User: Here are the two sequences.

Target, a TetR family transcriptional regulator from Methanobacterium, possibly just one domain: MDAKDKKNRILDAALKLFNDKGIDNTSTSLISKEAGVATGTLYIYFETKVDLITELGKSIQEESLESFRDLIGSSAGHSSLKKYWLDKVEWGVNNPDKHKFMLQFKSSPYNKNIELKIPDHEEKLTNFIKNGIEAKVLKDLSPKYVSKFFSNHVTFTVEYIIHTNTRERERFFETFYDGIKHE

Starting nanobody: EVQLVESGGGLVQPGGSLRLSCAASGRTSNIYFMGWYRQAPGKGRELVAGIFGPRGIIGYADSVKGRFTISRDNAKNTLYLQMNSLRPEDTAVYYCAFKIKLGDSPVGNYEYYWGQGTLVTVSS

The two are predicted to dock like this:
């Protein structure tokens, strides 16, 4: 078993236990036990618990944001928002453990210490929305408010789909879009 | 501020032994991590052995387990690395590092201190 396998087992164990017990309630010794490694070995890969939390959170957040890369510099409209919304929702539905972890991580102090491959992604999403508002495709609302509404609507929709196992997507998106489109 | 001075490097035959020392001076409270890294020519720096956290949990890279022993003398603020059964692939510059935790933040703020390095050459 090589070094990459041990590191991945530690990250997988951490994801499971952080979801089961909460980030702050999960010790590195419990993670190392779940991963089948000595605690000293865990520390060779992740020098602190914070390093482990941060690397897990960064990795998952970058994975969830991959589809936004194609939208940087463009303008929010029905087609571009629908594509991005669907990509985000399907990712969450197909990765429920990662989605659940990100709810904890994004509200935690640990999220403040990471840098992503797409720097300033919140600002870039806000600018994408602002461009749609300026083009009079979207309502004249705060771009920051619309960005939060988008993100929260995705999160709510993922939770609803996981709970109900519905195959519906289109009508959920249109409900969101009808709320922000220019009349 | 912390200053770290390594010593004990040198040329040794395969199968031989060396003992590295790292003397720490300056502020040494709240040390979270004390450890040894090495950097072989053309390779990245790798963590070889460390003493982690307030409970002092010891960890070793797989490549050195059973051959190297890390230890410390808390009274002298000195970190040691006993290297036995040395192999040519252990040839590297060895660096001592200390990580000091700053403040009480739940996310932890750390300052990293490095020595200048000591060369270990394992050759026939």
């Amino acid at each position: 078993m090589d070094a990459k396998d041990k590191k991945n087992r530690i990250l997988d164990a951490a994801l499971k236990l952080f979801n089961d017990k909460g980030i702050d309630n999960t010790s590195t010794s419990l993670i190392s036990k779940e991963a089948g490694v000595a605690t000293g070995t865990l520390y060779i890969y992740f020098e602190t618990k914070v390093d482990l939390i941060t690397e897990l959170g960064k990795s998952i957040q970058e994975e969830s944001l991959e589809s936004f890369r194609d939208l940087i510099g463009s303008s929010a409209g029905h087609s571009s928002l629908k594509k991005y919304w669907l990509d985000k929702v399907e990712w969450g539905v197909n990765n429920p453990d990662k989605h659940k972890f990100m709810l904890q991580f994004k509200s935690s102090p640990y999220n403040k210490n990471i840098e992503l491959k797409i720097p300033d992604h919140e600002e870039k999403l806000t600018n994408f929305i602002k461009n749609g508002i300026e083009a009079k495709v979207l309502k004249d609302l705060s771009p920051k408010y619309v960005s939060k509404f988008f993100s929260n609507h995705v999160t709510f929709t993922v939770e609803y789909i996981i709970h109900t196992n519905t195959r519906e997507r289109e009508r959920f998106f249109e409900t969101f879009y009808d709320g922000i489109k220019h009349e | 501020e912390v200053q770290l001075v390594e010593s004990g490097g040198g040329l040794v035959q395969p199968g031989g032994s060396l003992r590295l020392s790292c003397a720490a001076s300056g502020r040494t409270s709240n040390i979270y991590f004390m450890g040894w890294y090495r950097q072989a020519p053309g390779k990245g720096r790798e963590l070889v052995a460390g003493i982690f956290g307030p409970r002092g949990i010891i960890g070793y890279a797989d490549s050195v387990k059973g051959r190297f022993t890390i230890s410390r003398d808390n009274a002298k603020n000195t970190l040691y690395l006993q290297m036995n059964s040395l192999r040519p692939e252990d040839t590297a510059v060895y660096y001592c590092a200390f990580k000091i935790k700053l403040g009480d933040s739940p996310v932890g703020n750390y300052e990293y201190y490095w020595g200048q390095g000591t060369l270990v050459t394992v050759s026939s």

Where does the nanobody sit?

Advisor: The site includes target helix residues Lys6, Thr39, Gly40, Thr41, Tyr43, Ile44, Tyr45, Val50, Asp51, Pro109, Tyr110 and Asn113, plus loop residues Glu47 and Thr48. Numbering is sequential along each chain, with no antibody scheme. All structures here are modelled, so every effect on binding is a prediction rather than a measurement. Each round mutates the nanobody and is compared with the template, the best design so far.

User: What does Gly59→Leu/Pro106→Ile do?

Advisor: Gly59 in CDR2 grazes target Gly40 and Ile44, and Pro106 in CDR3 grazes target Val50 and Tyr110. Predicted affinity decreases sharply. No reliable pose emerges, so the new contacts are unknown, though leucine may need room that glycine leaves free.

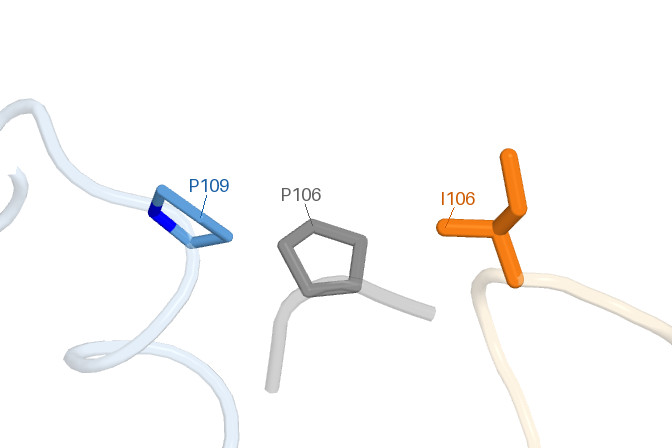
Pro106→Ile near target Pro109, overlaid on the template's pose, with the old side chain gray, the new one orange and the target blue. Here and below, any dashes link polar atoms that lie close in one sampled model; the text follows the consensus of the predictions, so the two can differ.

User: And Phe52→Arg/Ile58→Phe?

Advisor: In CDR2, Phe52 rests against target Tyr43, Ile44 and Glu47, while Ile58 brushes target Gly40. This variant ranks far lower and has no dependable pose. Arginine could in principle pair with the glutamate, but probably replaces the ring's nonpolar packing poorly.

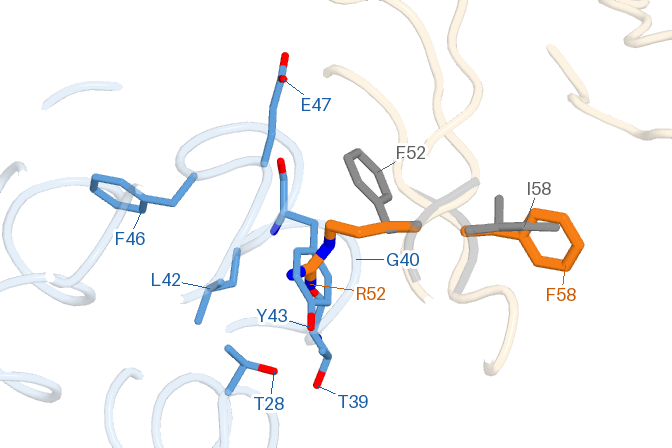
Phe52→Arg/Ile58→Phe overlaid on the template's pose, near target Thr39, Gly40, Tyr43 and Glu47.

User: What about Lys99→His/Tyr110→Asn?

Advisor: In CDR3, Lys99 forms salt bridges with target Glu47 and Asp51, and the nanobody's Tyr110 lies against target Thr48. The pair is predicted to be strongly deleterious. Its placement is uncertain, but a shorter, mostly neutral histidine would struggle to bridge those acids.

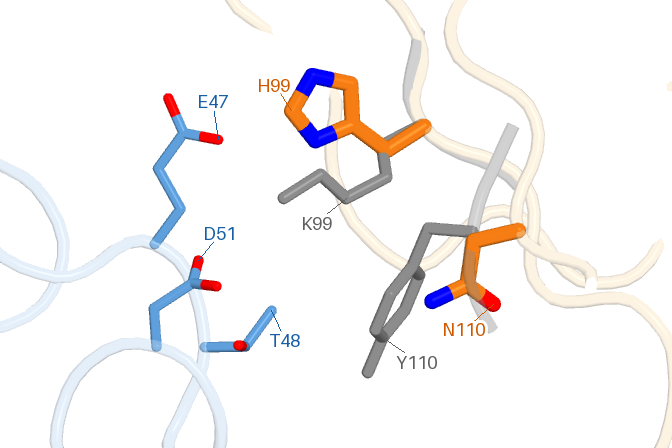
Lys99→His/Tyr110→Asn overlaid on the template's pose, beside target Glu47, Thr48 and Asp51.

User: How does Pro106→Trp/Val107→Tyr fare?

Advisor: Pro106 lies at the edge of the contact, and Val107 leans on target Pro109 and Tyr110. The modelled interaction gets weaker. The pose is unresolved, and adjacent aromatic rings may be too bulky here.

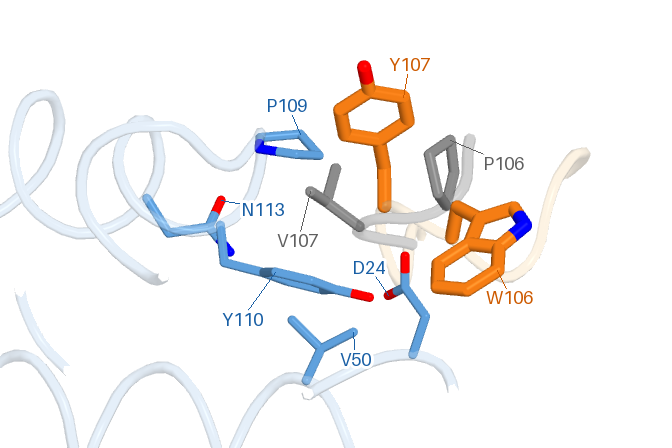
Pro106→Trp/Val107→Tyr with target Val50, Pro109, Tyr110 and Asn113.

User: What happens with Ile57→Leu/Tyr112→Thr?

Advisor: Ile57 in CDR2 sits against target Thr39 and Tyr43, and Tyr112 in CDR3 hydrogen-bonds to target Glu47. These mutations are predicted to diminish binding greatly, leaving no trustworthy pose. Threonine keeps a hydroxyl but probably cannot reach the glutamate.

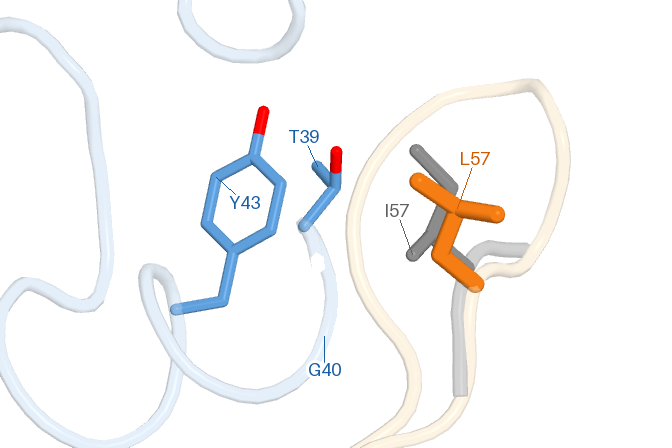
Ile57→Leu beside target Thr39, Gly40 and Tyr43.

User: And Phe52→Met/Lys99→Asn?

Advisor: Phe52 covers target Tyr43, Ile44 and Glu47, and Lys99 pairs with the target's acids. Predicted affinity decreases steeply, and the model cannot place the nanobody with confidence. Losing either the flat ring or the positive charge could be responsible.

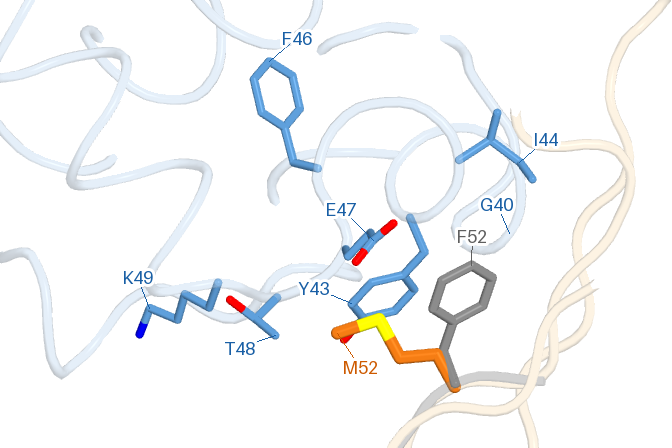
Phe52→Met overlaid on the template's pose, near target Tyr43, Ile44 and Glu47.

User: What does Gly53→Asp/Ile100→Gln do?

Advisor: Neither Gly53 in CDR2 nor Ile100 in CDR3 touches the target consistently. The variant ranks lower, with an uncertain pose. Contacts do not explain this, although either residue might help shape its loop.

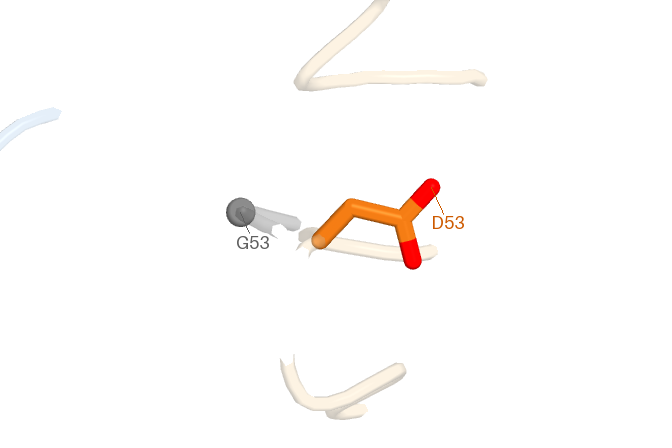
Gly53→Asp, with no target residue close enough to draw.

User: How about Phe52→Tyr/Gly59→Asn?

Advisor: Phe52 meets target Tyr43, Ile44 and Glu47, with Gly59 skimming target Gly40 and Ile44. The modelled interaction gets much weaker, and no clear pose remains. Tyrosine preserves the ring, so its added hydroxyl or the new side chain at 59 may crowd the helix.

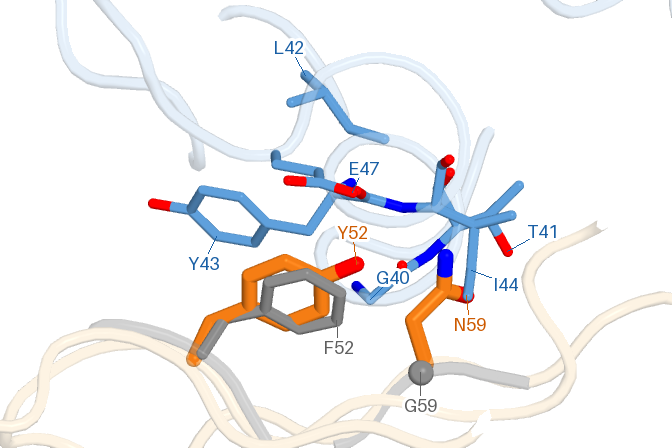
Phe52→Tyr/Gly59→Asn overlaid on the template's pose, near target Gly40, Tyr43, Ile44 and Glu47.

User: And Ile57→Trp/Val107→Ile?

Advisor: Ile57 contacts target Thr39 and Tyr43, and Val107 contacts target Pro109 and Tyr110. The combination is predicted to be deleterious and yields no reliable pose. Both side chains stay nonpolar but grow, suggesting that shape matters as well as hydrophobicity.

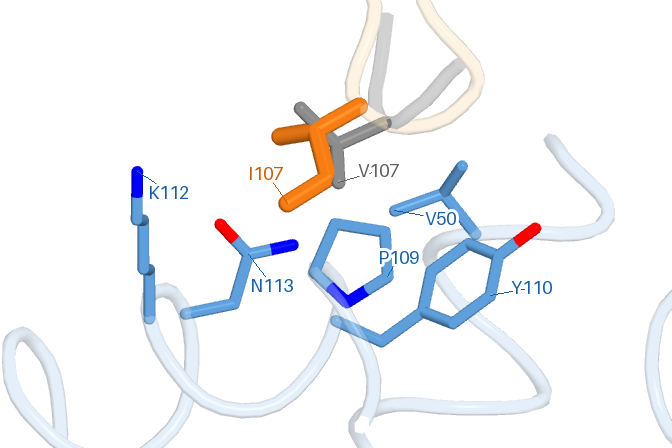
Val107→Ile with target Val50, Pro109, Tyr110 and Asn113.

User: What about Phe52→Gln/Tyr112→Phe?

Advisor: Phe52 supplies packing around target Tyr43, and Tyr112 donates a hydrogen bond to target Glu47. This design ranks far below the template. Its pose is unsettled, but phenylalanine lacks the bonding hydroxyl, and polar glutamine probably packs less well than a ring.

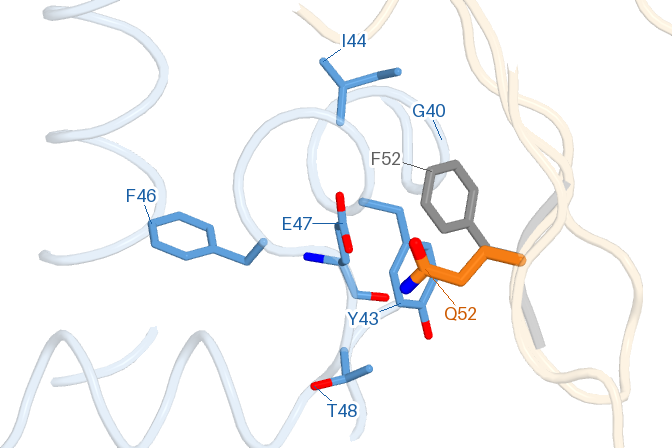
Phe52→Gln overlaid on the template's pose, near target Tyr43, Ile44 and Glu47.

User: How does Phe52→Ile/Val107→Asn fare?

Advisor: Phe52 lies on the target patch around Tyr43, and Val107 on target Pro109 and Tyr110. A large decrease in affinity is predicted, without a dependable pose. Branched isoleucine may fit the first patch badly, or polar asparagine the second.

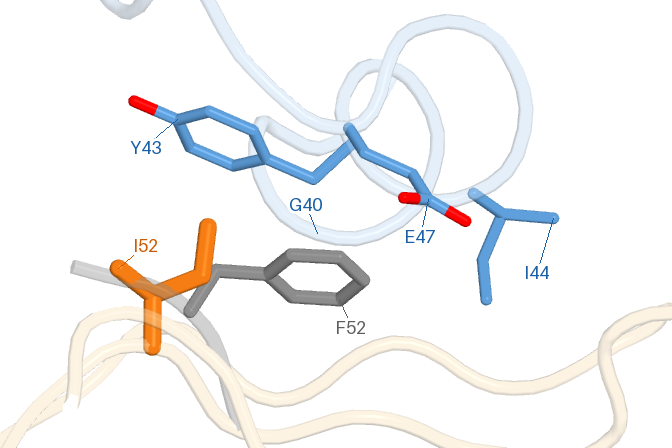
Phe52→Ile overlaid on the template's pose, near target Gly40, Tyr43, Ile44 and Glu47.

User: And Tyr32→Phe/Tyr112→Trp?

Advisor: Tyr32 in CDR1 rests on target Thr48, while Tyr112 bonds to target Glu47. The pair is predicted to diminish binding severely, and the new contacts cannot be assigned. Every replacement of Tyr112 so far loses the long reach of its hydroxyl, a plausible shared cause.

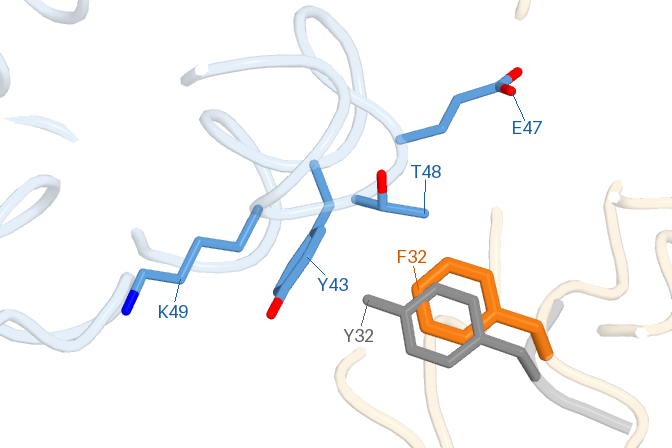
Tyr32→Phe beside target Tyr43, Glu47, Thr48 and Lys49.

User: What does Phe33→Leu/Val107→Pro do?

Advisor: Phe33 in CDR1 has no lasting target contact, and Val107 sits on target Pro109 and Tyr110. Predicted affinity increases, and this becomes the template. Leu33 now packs against target Glu47, Pro107 keeps valine's partners, and the nanobody's Pro106 settles against target Pro109. Leucine may fit better beside the glutamate, and proline may stiffen CDR3, but their contributions cannot be separated.

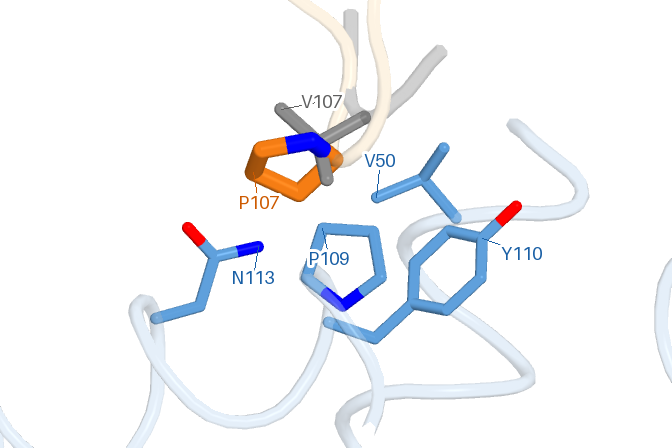
Val107→Pro with target Val50, Pro109, Tyr110 and Asn113.

User: What about Tyr32→His/Arg55→Asp?

Advisor: Tyr32 lies against target Thr48, and Arg55 in CDR2 only brushes target Ser29. The modelled interaction gets stronger, so both mutations join the template. His32 hydrogen-bonds to the backbone of target Glu47, Asp55 makes no steady contact, and Pro106 loses its packing on target Pro109. Histidine's ring nitrogens suit the exposed backbone of a loop, which may explain the gain, though Asp55 could also contribute.

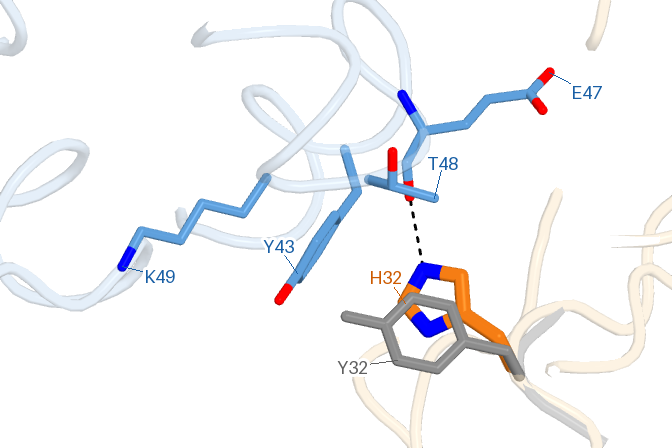
Tyr32→His beside target Tyr43, Glu47, Thr48 and Lys49.

User: And Leu33→Val/Tyr110→Lys?

Advisor: Leu33 packs against target Glu47, and the nanobody's Tyr110 against target Thr48. The variant ranks lower. Lys110 gains a salt bridge to target Asp51 and Phe52 picks up packing on target Glu47, but the shorter Val33 hardly reaches that glutamate. His32 loses its backbone bond, Lys99 its packing on target Thr48, and Pro107 its contact with target Pro109. The new charge pair apparently cannot offset these losses.

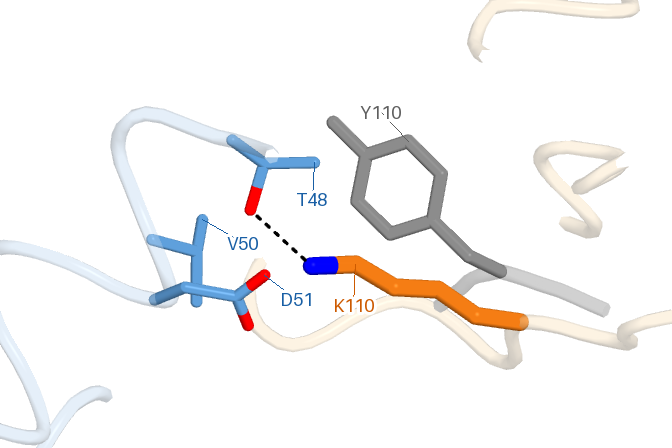
Tyr110→Lys with target Thr48, Val50 and Asp51.

User: How does Phe52→Ile/Tyr110→Asn fare?

Advisor: In this template Phe52 rests on target Tyr43, and the nanobody's Tyr110 still covers target Thr48. The mutations are predicted to be highly deleterious, with no credible pose. Each removes an aromatic face, which probably costs packing.

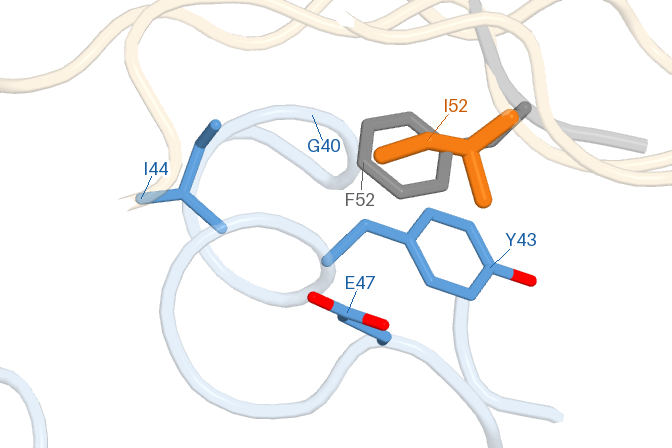
Phe52→Ile overlaid on the template's pose, beside target Gly40, Tyr43, Ile44 and Glu47.

User: What happens with Phe52→Leu/Gly108→Ala?

Advisor: Phe52 contacts target Tyr43, and Gly108 in CDR3 grazes target Val50. Predicted affinity decreases sharply, and the pose is undetermined. Leucine may not reproduce the ring's fit, or the loop may need glycine's flexibility.

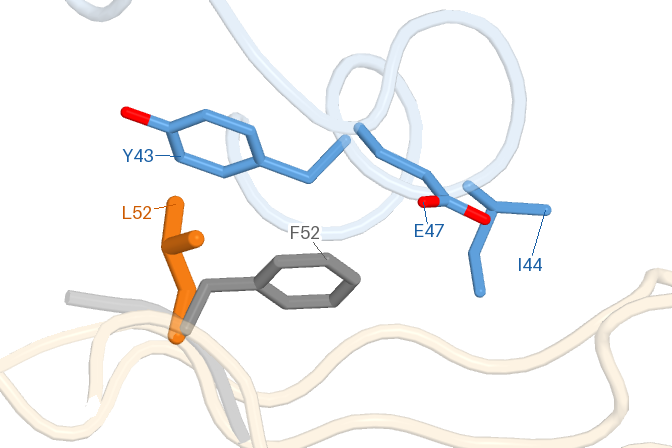
Phe52→Leu overlaid on the template's pose, near target Tyr43, Ile44 and Glu47.

User: And Leu33→Phe/Pro107→Val?

Advisor: Leu33 touches target Glu47, and Pro107 touches target Pro109 and Tyr110. Restoring the starting residues makes the modelled interaction much weaker. Val107 keeps the same partners, but Phe33 has no steady contact. Although Phe52 gains packing on target Glu47, His32 loses its backbone bond and Lys99 its packing on target Thr48. This suggests that Leu33, Pro107 or both help position those residues.

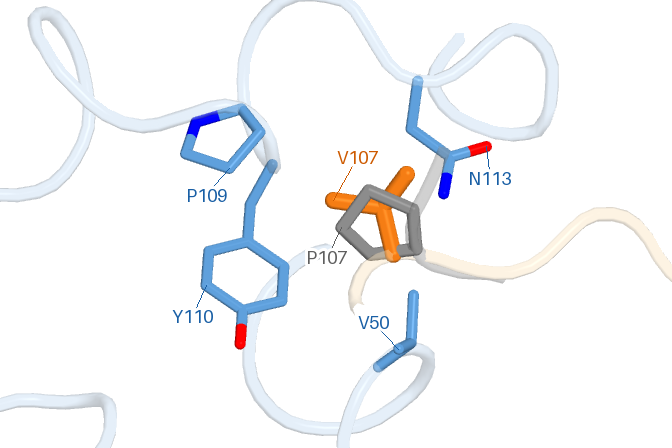
Pro107→Val with target Val50, Pro109, Tyr110 and Asn113.

User: Which design is best overall?

Advisor: The one carrying Tyr32→His/Phe33→Leu/Arg55→Asp/Val107→Pro. It ranks far higher than the start, with moderate confidence in its predicted interface.

Final sequence: EVQLVESGGGLVQPGGSLRLSCAASGRTSNIHLMGWYRQAPGKGRELVAGIFGPDGIIGYADSVKGRFTISRDNAKNTLYLQMNSLRPEDTAVYYCAFKIKLGDSPPGNYEYYWGQGTLVTVSS

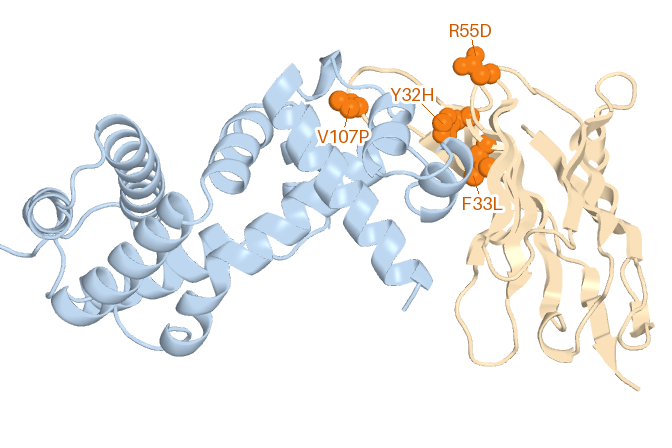
The final complex, with the target pale blue, the nanobody pale orange and side chains that differ from the start as orange spheres.

User: What does this target want from a binder?

Advisor: The predictions favor a close fit around target Glu47. Nanobody Tyr37 and Tyr112 hydrogen-bond to it, His32 bonds to its backbone, Leu33 packs against it, and Lys99 bridges it and target Asp51. That calls for hydrogen-bond donors, a medium-sized nonpolar residue and a long positive side chain.

Around this center they favor shape-matched packing: Phe52 and Ile57 on target Tyr43, the nanobody's Tyr110 on target Thr48, and compact Pro107 on target Pro109 and Tyr110. In the framework, Leu47 covers target Ile44 and Asp62 pairs with target Lys6. Nanobody Lys65 sits near that same positive charge, but no round tests it.

Since mutations always come in pairs, individual preferences remain inferences. Still, the predictions argue against replacing the nanobody's Phe52, Lys99 or Tyr112, adding bulk at its positions 59, 106 or 107, or trading established packing for an extra salt bridge.